# Mutating an antibody Fv against an Asp23/Gls24 family protein

The target was an Asp23/Gls24 family envelope stress response protein from Actinomycetes.

Target sequence: MSSINPQPHLIDGVDVPGVAEAVRACPGVADLDEGLAGSVVSYLPGSRVPGVRVDAERVTVQIRAQWGVPVAELGRHVRAAVSPLVGGRTVDVVVSDIDTPASDGADSPGAG

Starting Fv, with heavy (HC) and light (LC) chains each numbered sequentially: VH: EVQLVESGGGLVQPGGSLRLSCAASGYTFSSYGINWVRQAPGKGLEWMGWILTRSGTTIYADSVKGRFTFSLDTSKSTAYLQMNSLRAEDTAVYYCARIRFPEGMQYWGQGTLVTVSS VL: DIQMTQSPSSLSASVGDRVTITCKASQNVYNVLAWYQQKPGKAPKALIYSASSLQSGVPYRFSGSGSGTDFTLTISSLQPEDFATYYCQQSWSMHTTFGQGTKVEIK

The predicted pose of the binder on its target:
């Protein structure tokens, strides 16, 4: 009983919004990050997905990490979560930024 | 505002089946996954697993793997929990909660009670 | 799976008391730990994320500390509305797990 139409958002067979969802659900990820130059991004009809780029042999995922987590292990978590979604491509995970610690109280914004 | 509403709970005999719904509103459903969490009467919280609402990717806790299935109807912004081969120890309040890191489970439904009894 | 053990299982305290609840993980979860409050008949409410970051709208009397395997939730001056059961939750592993809960009762 699933009524999903993923076809319009495929880039070379990869559901880019699905990759983005998997990345944002990984423990230790603060958000996807297109970088200051905006070089890691996917363009879809009527929208764009920062931090995901599909190439012929690989998918690049660029993220901002939560403070206090090990970057190397975070990369492994993200790679494991994304690998089933990319049609056999290699997954490159780039940690381009680290979030600042949340502030001290009720006025703390969420990471993002 | 973000809301999650569970429904479909009730009384069922051992060996029976039941499907729960988690209807989401106030946000883009396909952007966040859904946790399922249950709580037996007088007991603590037990994570049951999650489903990603775009890709349909699932992870199940060992305690429910094989008997329970998560699914989606994205046109209705709804996640489902299909429970089969129910046992008395499955009696619990069942919650759904939206996944968002790093903030975790900020948004929960109010829960729906499932009672498995002869 | 990563086991989360809370101490104590329950406690009684008076309004105005400082209350501490501890949570120990069976392996390193870094700072990927959250605290929740649950009142009878209600869904859990998020209090703390990332070990020490306060959720929006949560009173300043709540604070979290720790990293790695040992974590503490502190209520600096207990109020009548703080009657509840408190749960820690690690989310570092994909199989997230809760502690067994600590019930806080007012004397």
């Amino acid at each position: 009983m699933s009524s999903i139409n993923p076809q319009p958002h495929l880039i070379d067979g990869v559901d880019v919004p699905g990759v983005a969802e998997a990345v944002r659900a990984c423990p230790g990820v603060a958000d996807l990050d297109e970088g200051l130059a905006g070089s890691v991004v996917s363009y879809l009809p009527g929208s764009r997905v920062p931090g995901v780029r599909v190439d012929a042999e690989r998918v690049t995922v660029q993220i901002r990490a939560q403070w206090g987590v090990p970057v190397a292990e975070l990369g492994r978590h993200v790679r494991a979560a994304v690998s089933p979604l990319v049609g056999g491509r290699t997954v490159d995970v780039v940690v381009s930024d680290i979030d600042t610690p949340a502030s001290d109280g009720a006025d703390s914004p969420g990471a993002g | 505002e973000v809301q999650l509403v569970e429904s479909g709970g009730g009384l069922v005999q051992p060996g029976g089946s039941l499907r729960l719904s988690c209807a989401a509103s106030g946000y883009t459903f396909s952007s966040y996954g859904i946790n399922w969490v249950r709580q037996a009467p007088g007991k603590g919280l037990e994570w049951m697993g999650w489903i990603l609402t775009r890709s349909g990717t699932t992870i199940y806790a060992d305690s429910v793997k094989g008997r329970f299935t998560f699914s989606l109807d994205t046109s209705k912004s709804t996640a489902y929990l299909q429970m089969n081969s129910l046992r008395a120890e499955d009696t619990a309040v069942y919650y759904c909660a939206r996944i968002r890191f790093p903030e975790g489970m900020q948004y929960w439904g109010q829960g729906t009670l499932v009672t498995v009894s002869s | 799976d990563i086991q989360m053990t809370q101490s104590p299982s329950s406690l009684s305290a008076s309004v105005g008391d400082r209350v501490t609840i501890t949570c120990k993980a069976s392996q390193n979860v870094y700072n990927v730990l959250a605290w929740y409050q649950q009142k009878p008949g209600k869904a859990p409410k998020a209090l703390i994320y990332s070990a020490s970051s306060l959720q929006s709208g949560v009173p300043y009397r709540f604070s979290g500390s720790g990293s790695g395997t040992d974590f503490t939730l502190t209520i600096s001056s207990l109020q009548p509305e703080d009657f509840a059961t408190y749960y820690c939750q690690q989310s570092w592993s994909m199989h997230t797990t809760f502690g067994q809960g600590t019930k806080v009762e007012i004397k």

All structures and binding effects here came from computation, not measurement.

## Design 1

HC L52N/LC V32Q/LC S56L was predicted to be a much worse binder than the starting Fv, which remained the current lead. No reliable pose emerged. HC Leu52, in CDR-H2, had rested against the target's helical Glu21 and Ala22, where a polar asparagine may fit poorly. LC Val32 had only grazed the target, and LC Ser56 had made no lasting contact.

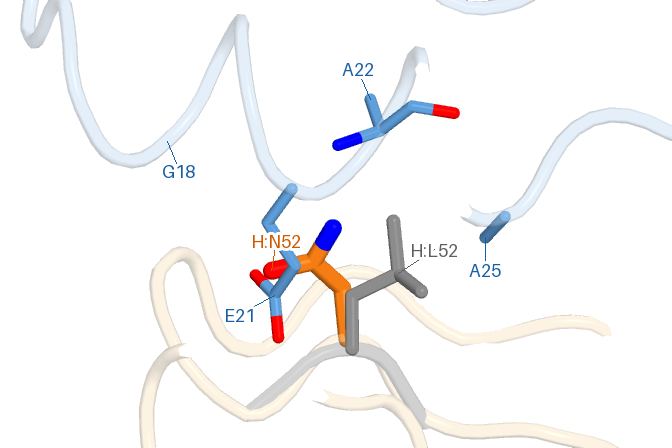
HC L52N overlaid on the earlier pose near target Glu21 and Ala22, with the old side chain gray, the new one orange and target residues blue. The close-ups each come from a single predicted structure, whose polar contacts are dashed; the text goes by what most predictions agree on, which may be fewer bonds.

## Design 2

For variant HC L52I/LC Y30F/LC W92L, predicted affinity fell far below the current lead's, with no dependable pose. LC Trp92, in CDR-L3, had covered target Val69, Pro70, Glu73 and His77, while LC Tyr30, in CDR-L1, had leaned on Pro70. All the replacements were hydrophobic, so shape may matter too: leucine, for one, offers much less surface than tryptophan.

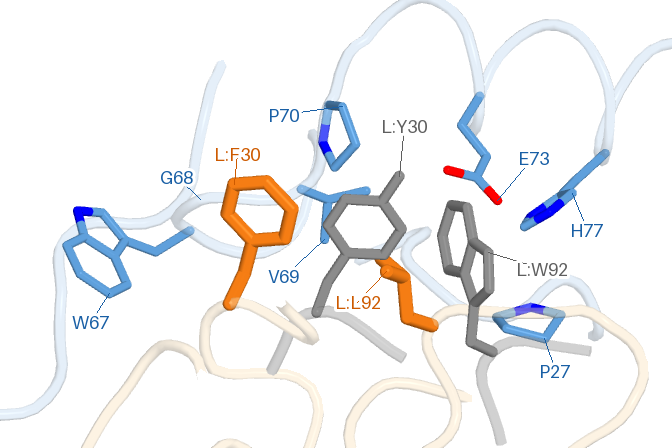
LC W92L and Y30F near target Val69, Pro70, Glu73 and His77.

## Design 3

For HC S30G/F101L/P102G, the predicted call was better, and it became the current lead. In CDR-H3, Leu101 kept phenylalanine's contacts with target Ala25, Cys26 and Pro27, whereas Gly102 only brushed the Gln66 that proline had pressed against. HC Gly30 stayed peripheral.

A backbone hydrogen bond to target Glu21 appeared at HC Gly33 as one vanished at HC Ser55, and LC Tyr30 gained contact with target Gly68 and Val69. Flexible glycines may have let the loops settle, though no mutation was tested alone.

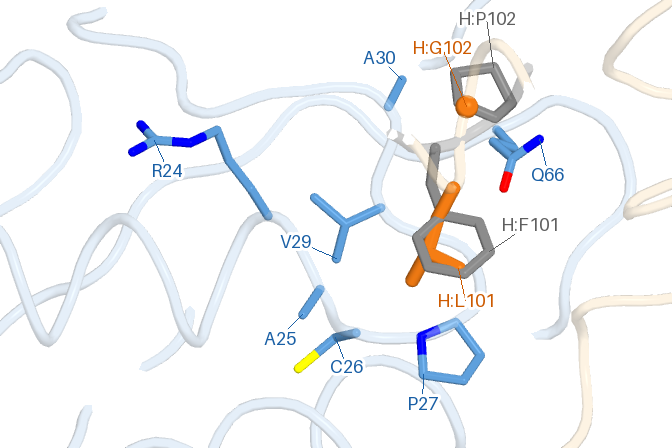
HC F101L and P102G near target Ala25, Cys26, Pro27 and Gln66.

## Design 4

HC G33V/L52I/R54E was probably a much worse binder, and the prediction gave no trustworthy pose. HC Arg54 had formed a salt bridge with target Asp15, hydrogen-bonded to His9 and lain along Pro17 and Gly18. Glutamate would bring a negative charge toward both Asp15 and Glu21, while valine at HC position 33 might crowd the backbone bond to Glu21.

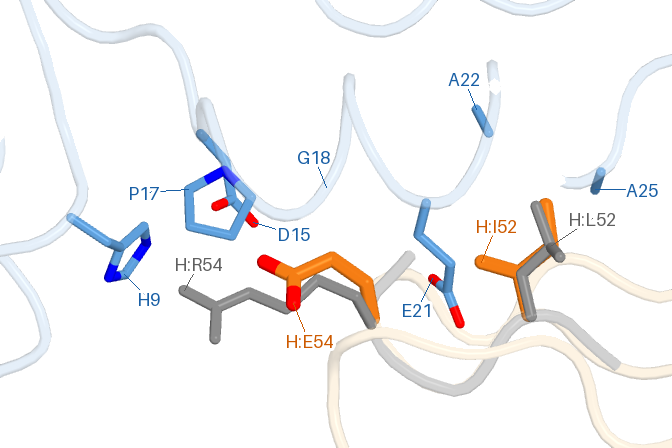
HC R54E and L52I overlaid on the earlier pose near target His9, Asp15, Glu21 and Ala22.

## Design 5

Variant HC G33H/HC L52R/LC S91Y showed sharply decreased predicted affinity and no credible pose. Each mutation added bulk: at HC Gly33 beside target Glu21, at HC Leu52 against the same helix, and at LC Ser91, which had skimmed target Pro27. Arginine can pair with glutamate, but any such attraction did not rescue this combination.

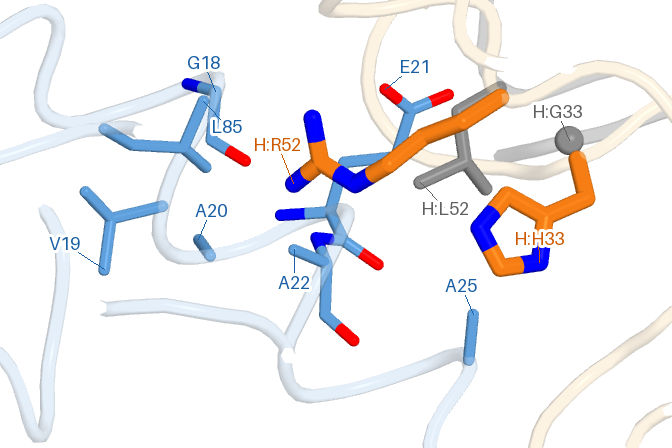
HC L52R and G33H overlaid on the earlier pose near target Glu21, Ala22 and Ala25.

## Design 6

HC G30N/HC L52F/LC S93E drew a predicted call of far worse, without a reliable pose. HC Gly30 and LC Ser93 had only grazed target Glu21 and Pro27, respectively. That left HC Leu52 as the likeliest sensitive site, where a rigid aromatic ring may not reproduce leucine's fit against the helix.

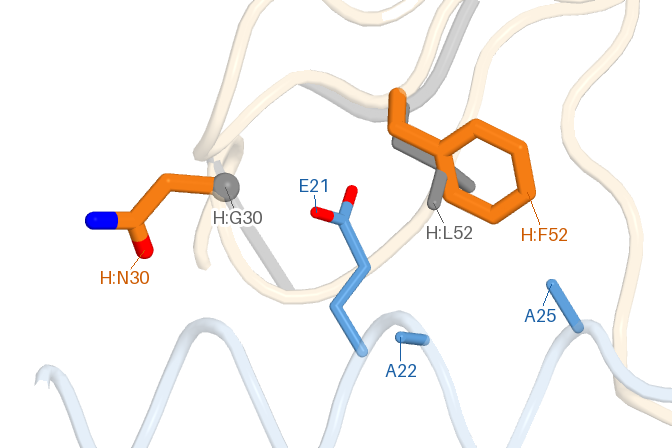
HC L52F and G30N overlaid on the earlier pose near target Glu21, Ala22 and Ala25.

## Design 7

HC S31R/HC G102A/LC S93P was predicted to be a worse binder. HC Ser31 had hydrogen-bonded through its backbone to target Arg24, whereas arginine, perhaps repelled by the like charge, held no stable contact. HC Ala102 remained marginal, and LC Pro93 reached target His77.

HC Ser55 regained its bond to target Glu21, but HC Gly33 lost its own. HC Leu101 also left target Cys26, and LC Met94 left Pro27. The losses apparently outweighed the gains.

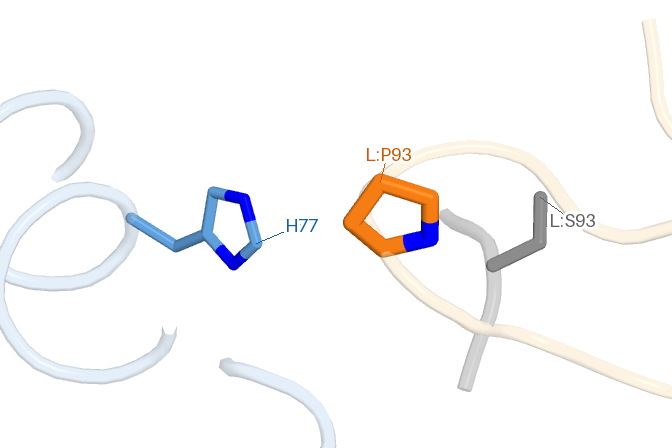
LC S93P beside target His77.

## Design 8

For variant HC S31D/HC Y32V/HC S55E/LC Y49R, predicted affinity dropped far below the current lead's. HC Glu55 touched target Gly18 and Leu85 more than serine had, but placed its negative charge beside Asp15, a plausible penalty. HC Asp31 lost the backbone bond to target Arg24 and made no salt bridge in return, and HC Leu101 slipped off Pro27. HC Val32 remained peripheral, and LC Arg49, in the framework, made no lasting contact.

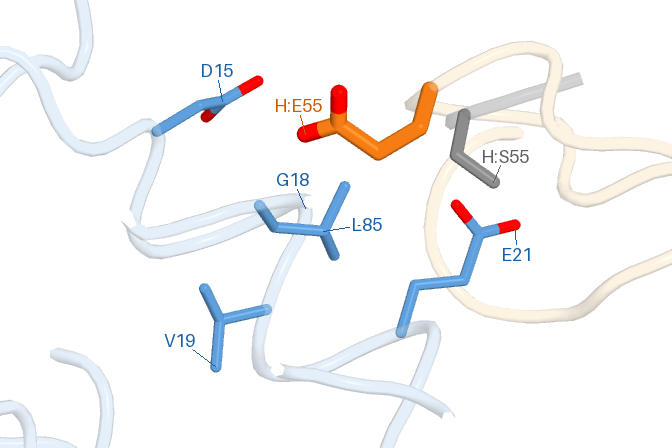
HC S55E near target Asp15, Gly18 and Leu85.

## Design 9

For HC T53F/HC G102Y/LC N31W, the predicted call was far worse, with no convincing pose. HC Thr53 had bonded to target Glu21 through both backbone and side chain, and LC Asn31 to the backbone of target Trp67. Large rings would remove those small polar side chains, and tyrosine at HC position 102 might crowd target Val29 and Gln66.

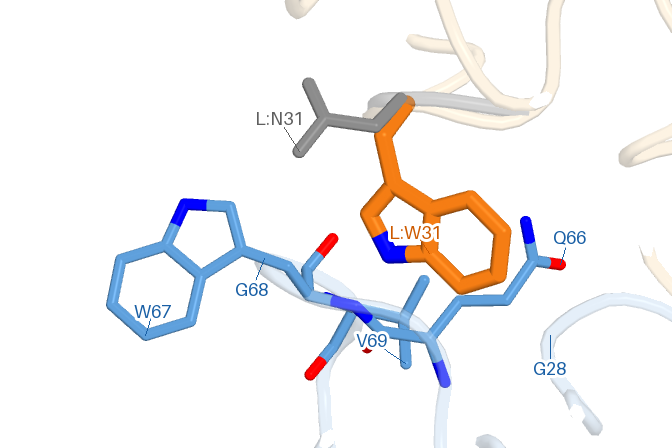
LC N31W overlaid on the earlier pose near target Gln66, Trp67 and Gly68.

## Design 10

HC S31Q/HC G33K/HC R54Q/LC S56I was probably a much worse binder, with no dependable pose predicted. Glutamine could not preserve HC Arg54's salt bridge to target Asp15. Lysine, like valine and histidine before it, added a side chain at HC Gly33, where room may be scarce. HC Ser31's bond to target Arg24 was also at stake, while LC Ser56 lay outside the interface.

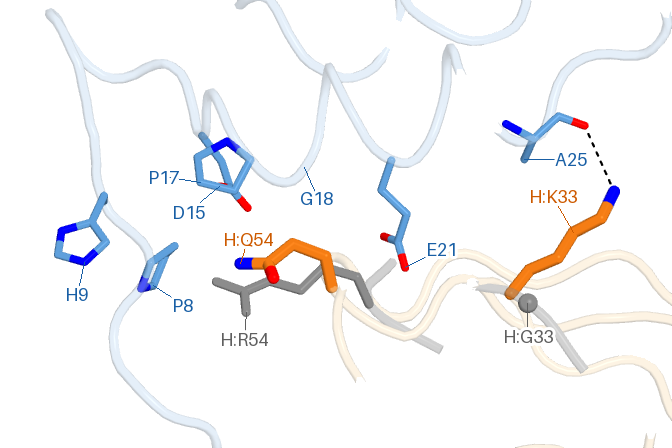
HC R54Q and G33K near target His9, Asp15 and Glu21.

## Design 11

Variant HC L52I/HC L101G/LC N31F/LC S50D had greatly decreased predicted affinity and no credible pose. Glycine removed the HC side chain covering target Ala25, Cys26 and Pro27, and isoleucine again altered HC Leu52's shape. On the LC, phenylalanine could not make Asn31's side-chain hydrogen bond to target Trp67, and aspartate put a charge where Ser50 had bonded to Gln66. Any of these could have contributed.

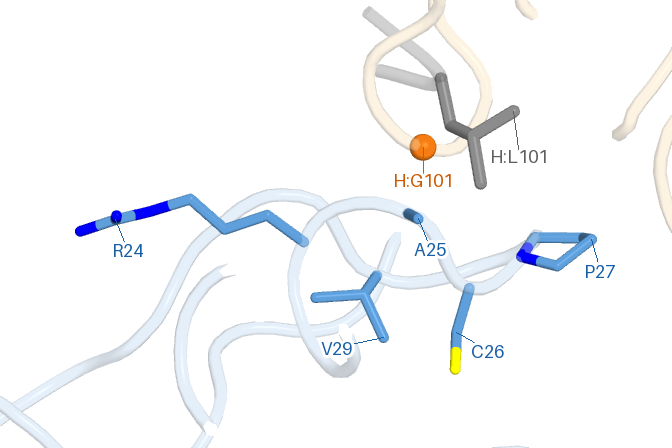
HC L101G near target Ala25, Cys26 and Pro27.

## Design 12

HC R54L/HC L101F/LC S50H earned a predicted call of better and became the current lead, in a shifted pose. HC Leu54 gave up arginine's links to target His9 and Asp15, but lay against Pro17 and Glu21 and kept the backbone bond to Glu21. The salt bridge was therefore dispensable in this combination. The restored HC Phe101 sat on target Ala25, and LC His50 both bonded to and rested against Gln66.

HC Ser55 now held target Glu21 through backbone and side chain, while HC Gly33 and the HC Thr53 side chain let go. HC Leu52 moved from target Ala22 to Ala25. The gain could not be assigned to one mutation.

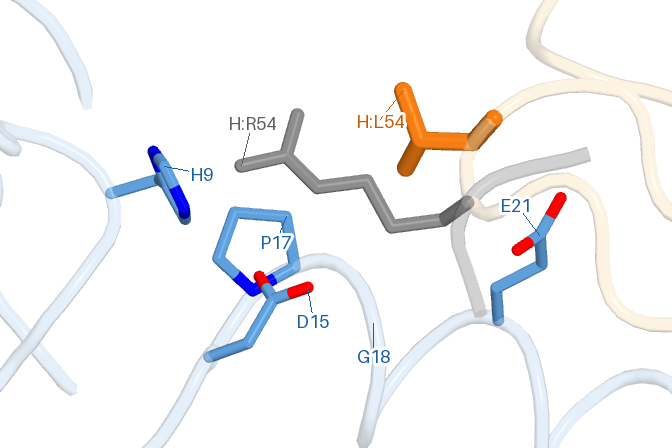
HC R54L near target Asp15, Pro17 and Glu21.

## Design 13

HC L52K/LC Y30N/LC W92R was predicted to be a far worse binder and had no reliable pose. HC Leu52 had lain on target Glu21 and Ala25, LC Tyr30 on Pro70, and LC Trp92 across Pro27, Val69, Glu73 and His77. Polar or charged replacements probably stripped hydrophobic cover from both patches.

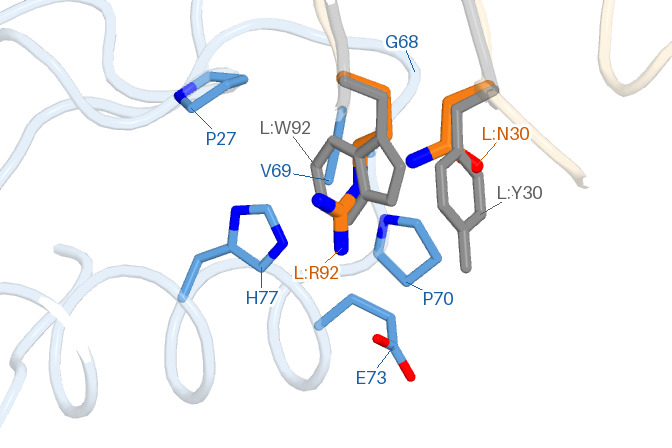
LC W92R and Y30N overlaid on the earlier pose near target Pro27, Val69, Pro70 and Glu73.

## Design 14

For variant HC L52R/HC L54G/LC N31S, predicted affinity fell steeply relative to the current lead, leaving no trustworthy pose. Both CDR-H2 leucines that had rested on the target's Pro17-to-Ala25 helix were gone. Serine can hydrogen-bond, but may be too short to reach the target Trp67 backbone as LC Asn31 had.

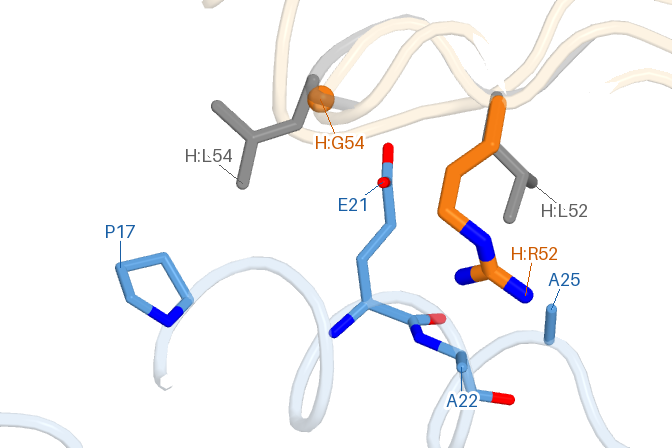
HC L52R and L54G overlaid on the earlier pose near target Pro17, Glu21 and Ala25.

## Design 15

For HC G30F/L54A/F101R, the predicted call was worse, and the pose moved. HC Ala54 kept the backbone bond to target Glu21 but no longer reached Pro17. HC Arg101 traded phenylalanine's contact with target Ala25 for a salt bridge to Asp31, and came close to the like-charged Arg24. HC Phe30 only skimmed the surface. The new ion pair apparently did not repay the lost hydrophobic contacts.

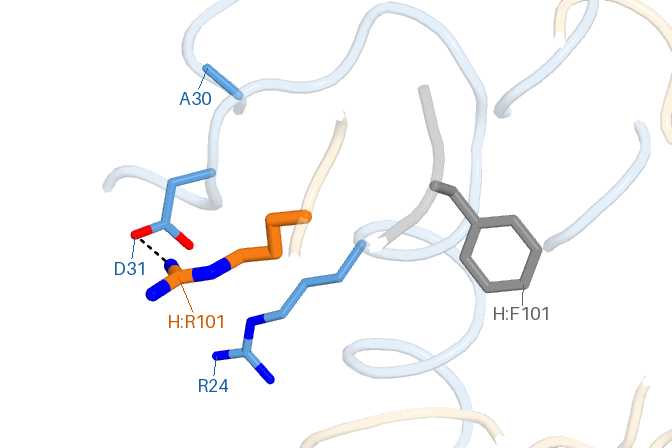
HC F101R near target Arg24, Ala30 and Asp31, with the earlier binder overlaid on the new pose.

## Design 16

LC Y30G/N31D/S91Q was probably a much worse binder, with no convincing pose predicted. Glycine removed the ring on target Pro70. Aspartate resembles asparagine in shape but cannot normally donate a hydrogen bond, which may be what the target Trp67 backbone required. Glutamine added bulk where LC Ser91 had grazed target Pro27.

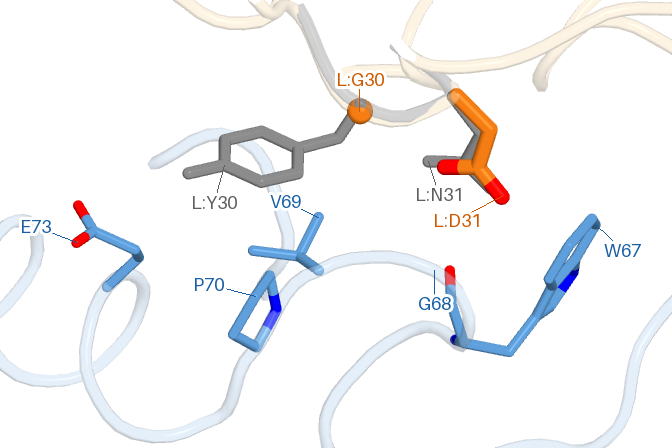
LC N31D and Y30G overlaid on the earlier pose near target Trp67, Gly68 and Pro70.

## Design 17

Variant HC L54K/LC Y30S/LC S52P showed much lower predicted affinity than the current lead and no dependable pose. Serine could not replace LC Tyr30's ring against target Pro70, and proline may have strained CDR-L2 near target Trp67. Lysine replaced the HC leucine on target Pro17, but since arginine had been tolerated there, positive charge alone was an unlikely explanation.

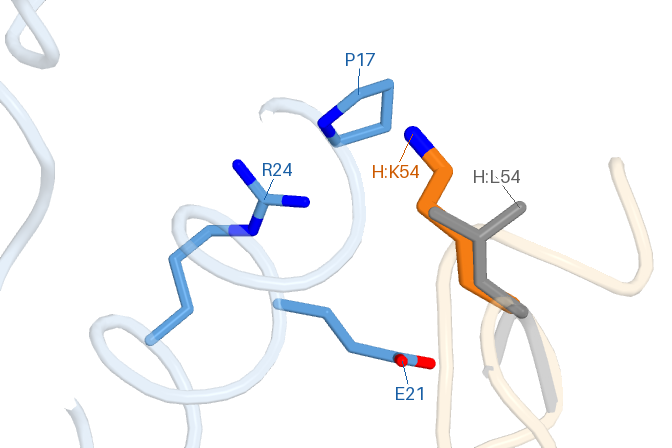
HC L54K overlaid on the earlier pose near target Pro17, Glu21 and Arg24.

## Design 18

HC G30S/HC T57I/HC G102A/LC H95P received a predicted call of better and became the current lead, with another shift in pose. HC Ile57 reached target Leu85, which threonine had not steadily touched, and this hydrophobic pairing was a plausible contributor. HC Ser30 and Ala102 made only glancing contacts, and LC Pro95 made no lasting one, so contacts did not explain their roles. LC Tyr30 extended onto target Val69, though HC Arg100 drew near the like-charged target Arg24.

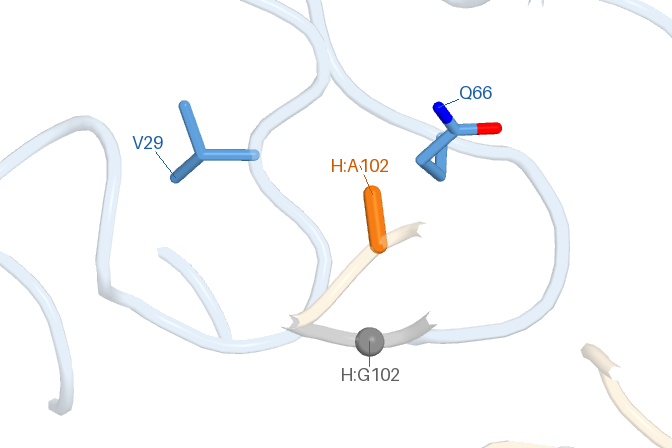
HC G102A near target Val29 and Gln66.

## What the predictions favor against this target

Design 18 was the best overall, predicted to bind far better than the starting Fv, with moderate confidence in its interface. It carried HC R54L/T57I/P102A and LC S50H/H95P, while HC Ser30 and Phe101 had returned to their original identities.

Final sequence: VH: EVQLVESGGGLVQPGGSLRLSCAASGYTFSSYGINWVRQAPGKGLEWMGWILTLSGITIYADSVKGRFTFSLDTSKSTAYLQMNSLRAEDTAVYYCARIRFAEGMQYWGQGTLVTVSS VL: DIQMTQSPSSLSASVGDRVTITCKASQNVYNVLAWYQQKPGKAPKALIYHASSLQSGVPYRFSGSGSGTDFTLTISSLQPEDFATYYCQQSWSMPTTFGQGTKVEIK

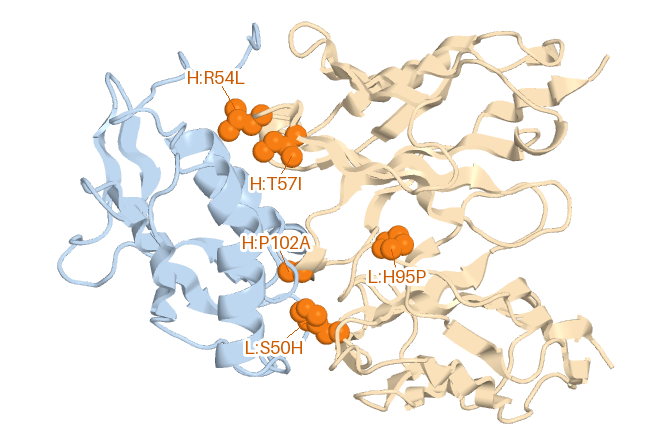
The final complex, with the target pale blue, the binder pale orange and side chains that differ from the start as orange spheres.

Around the target's Pro17-to-Ala25 helix, the predictions favored small polar residues flanked by hydrophobic ones. HC Thr53, Leu54 and Ser55 offered backbone hydrogen bonds to target Glu21, joined by the Ser55 hydroxyl. HC Leu52 covered target Glu21 and Ala25, Leu54 covered Pro17, and Ile57 reached Leu85. HC position 101 suited phenylalanine or leucine against target Ala25 and Pro27, with glycine or alanine beside it at 102.

On the target's Gln66-to-His77 stretch, they favored LC aromatics: His50 against Gln66, Tyr30 against Val69 and Pro70, and Trp92 against Val69, Glu73 and His77. LC Asn31 supplied the hydrogen bond to the target Trp67 backbone.

The predictions argued against replacing HC Leu52 or Gly33, or LC Tyr30, Asn31 or Trp92, since every design that did so lost a reliable pose. They also disfavored acidic residues near target Asp15 and arginine at HC positions 31 and 101, near target Arg24. Because mutations always came in groups, these preferences remained inferences about each position.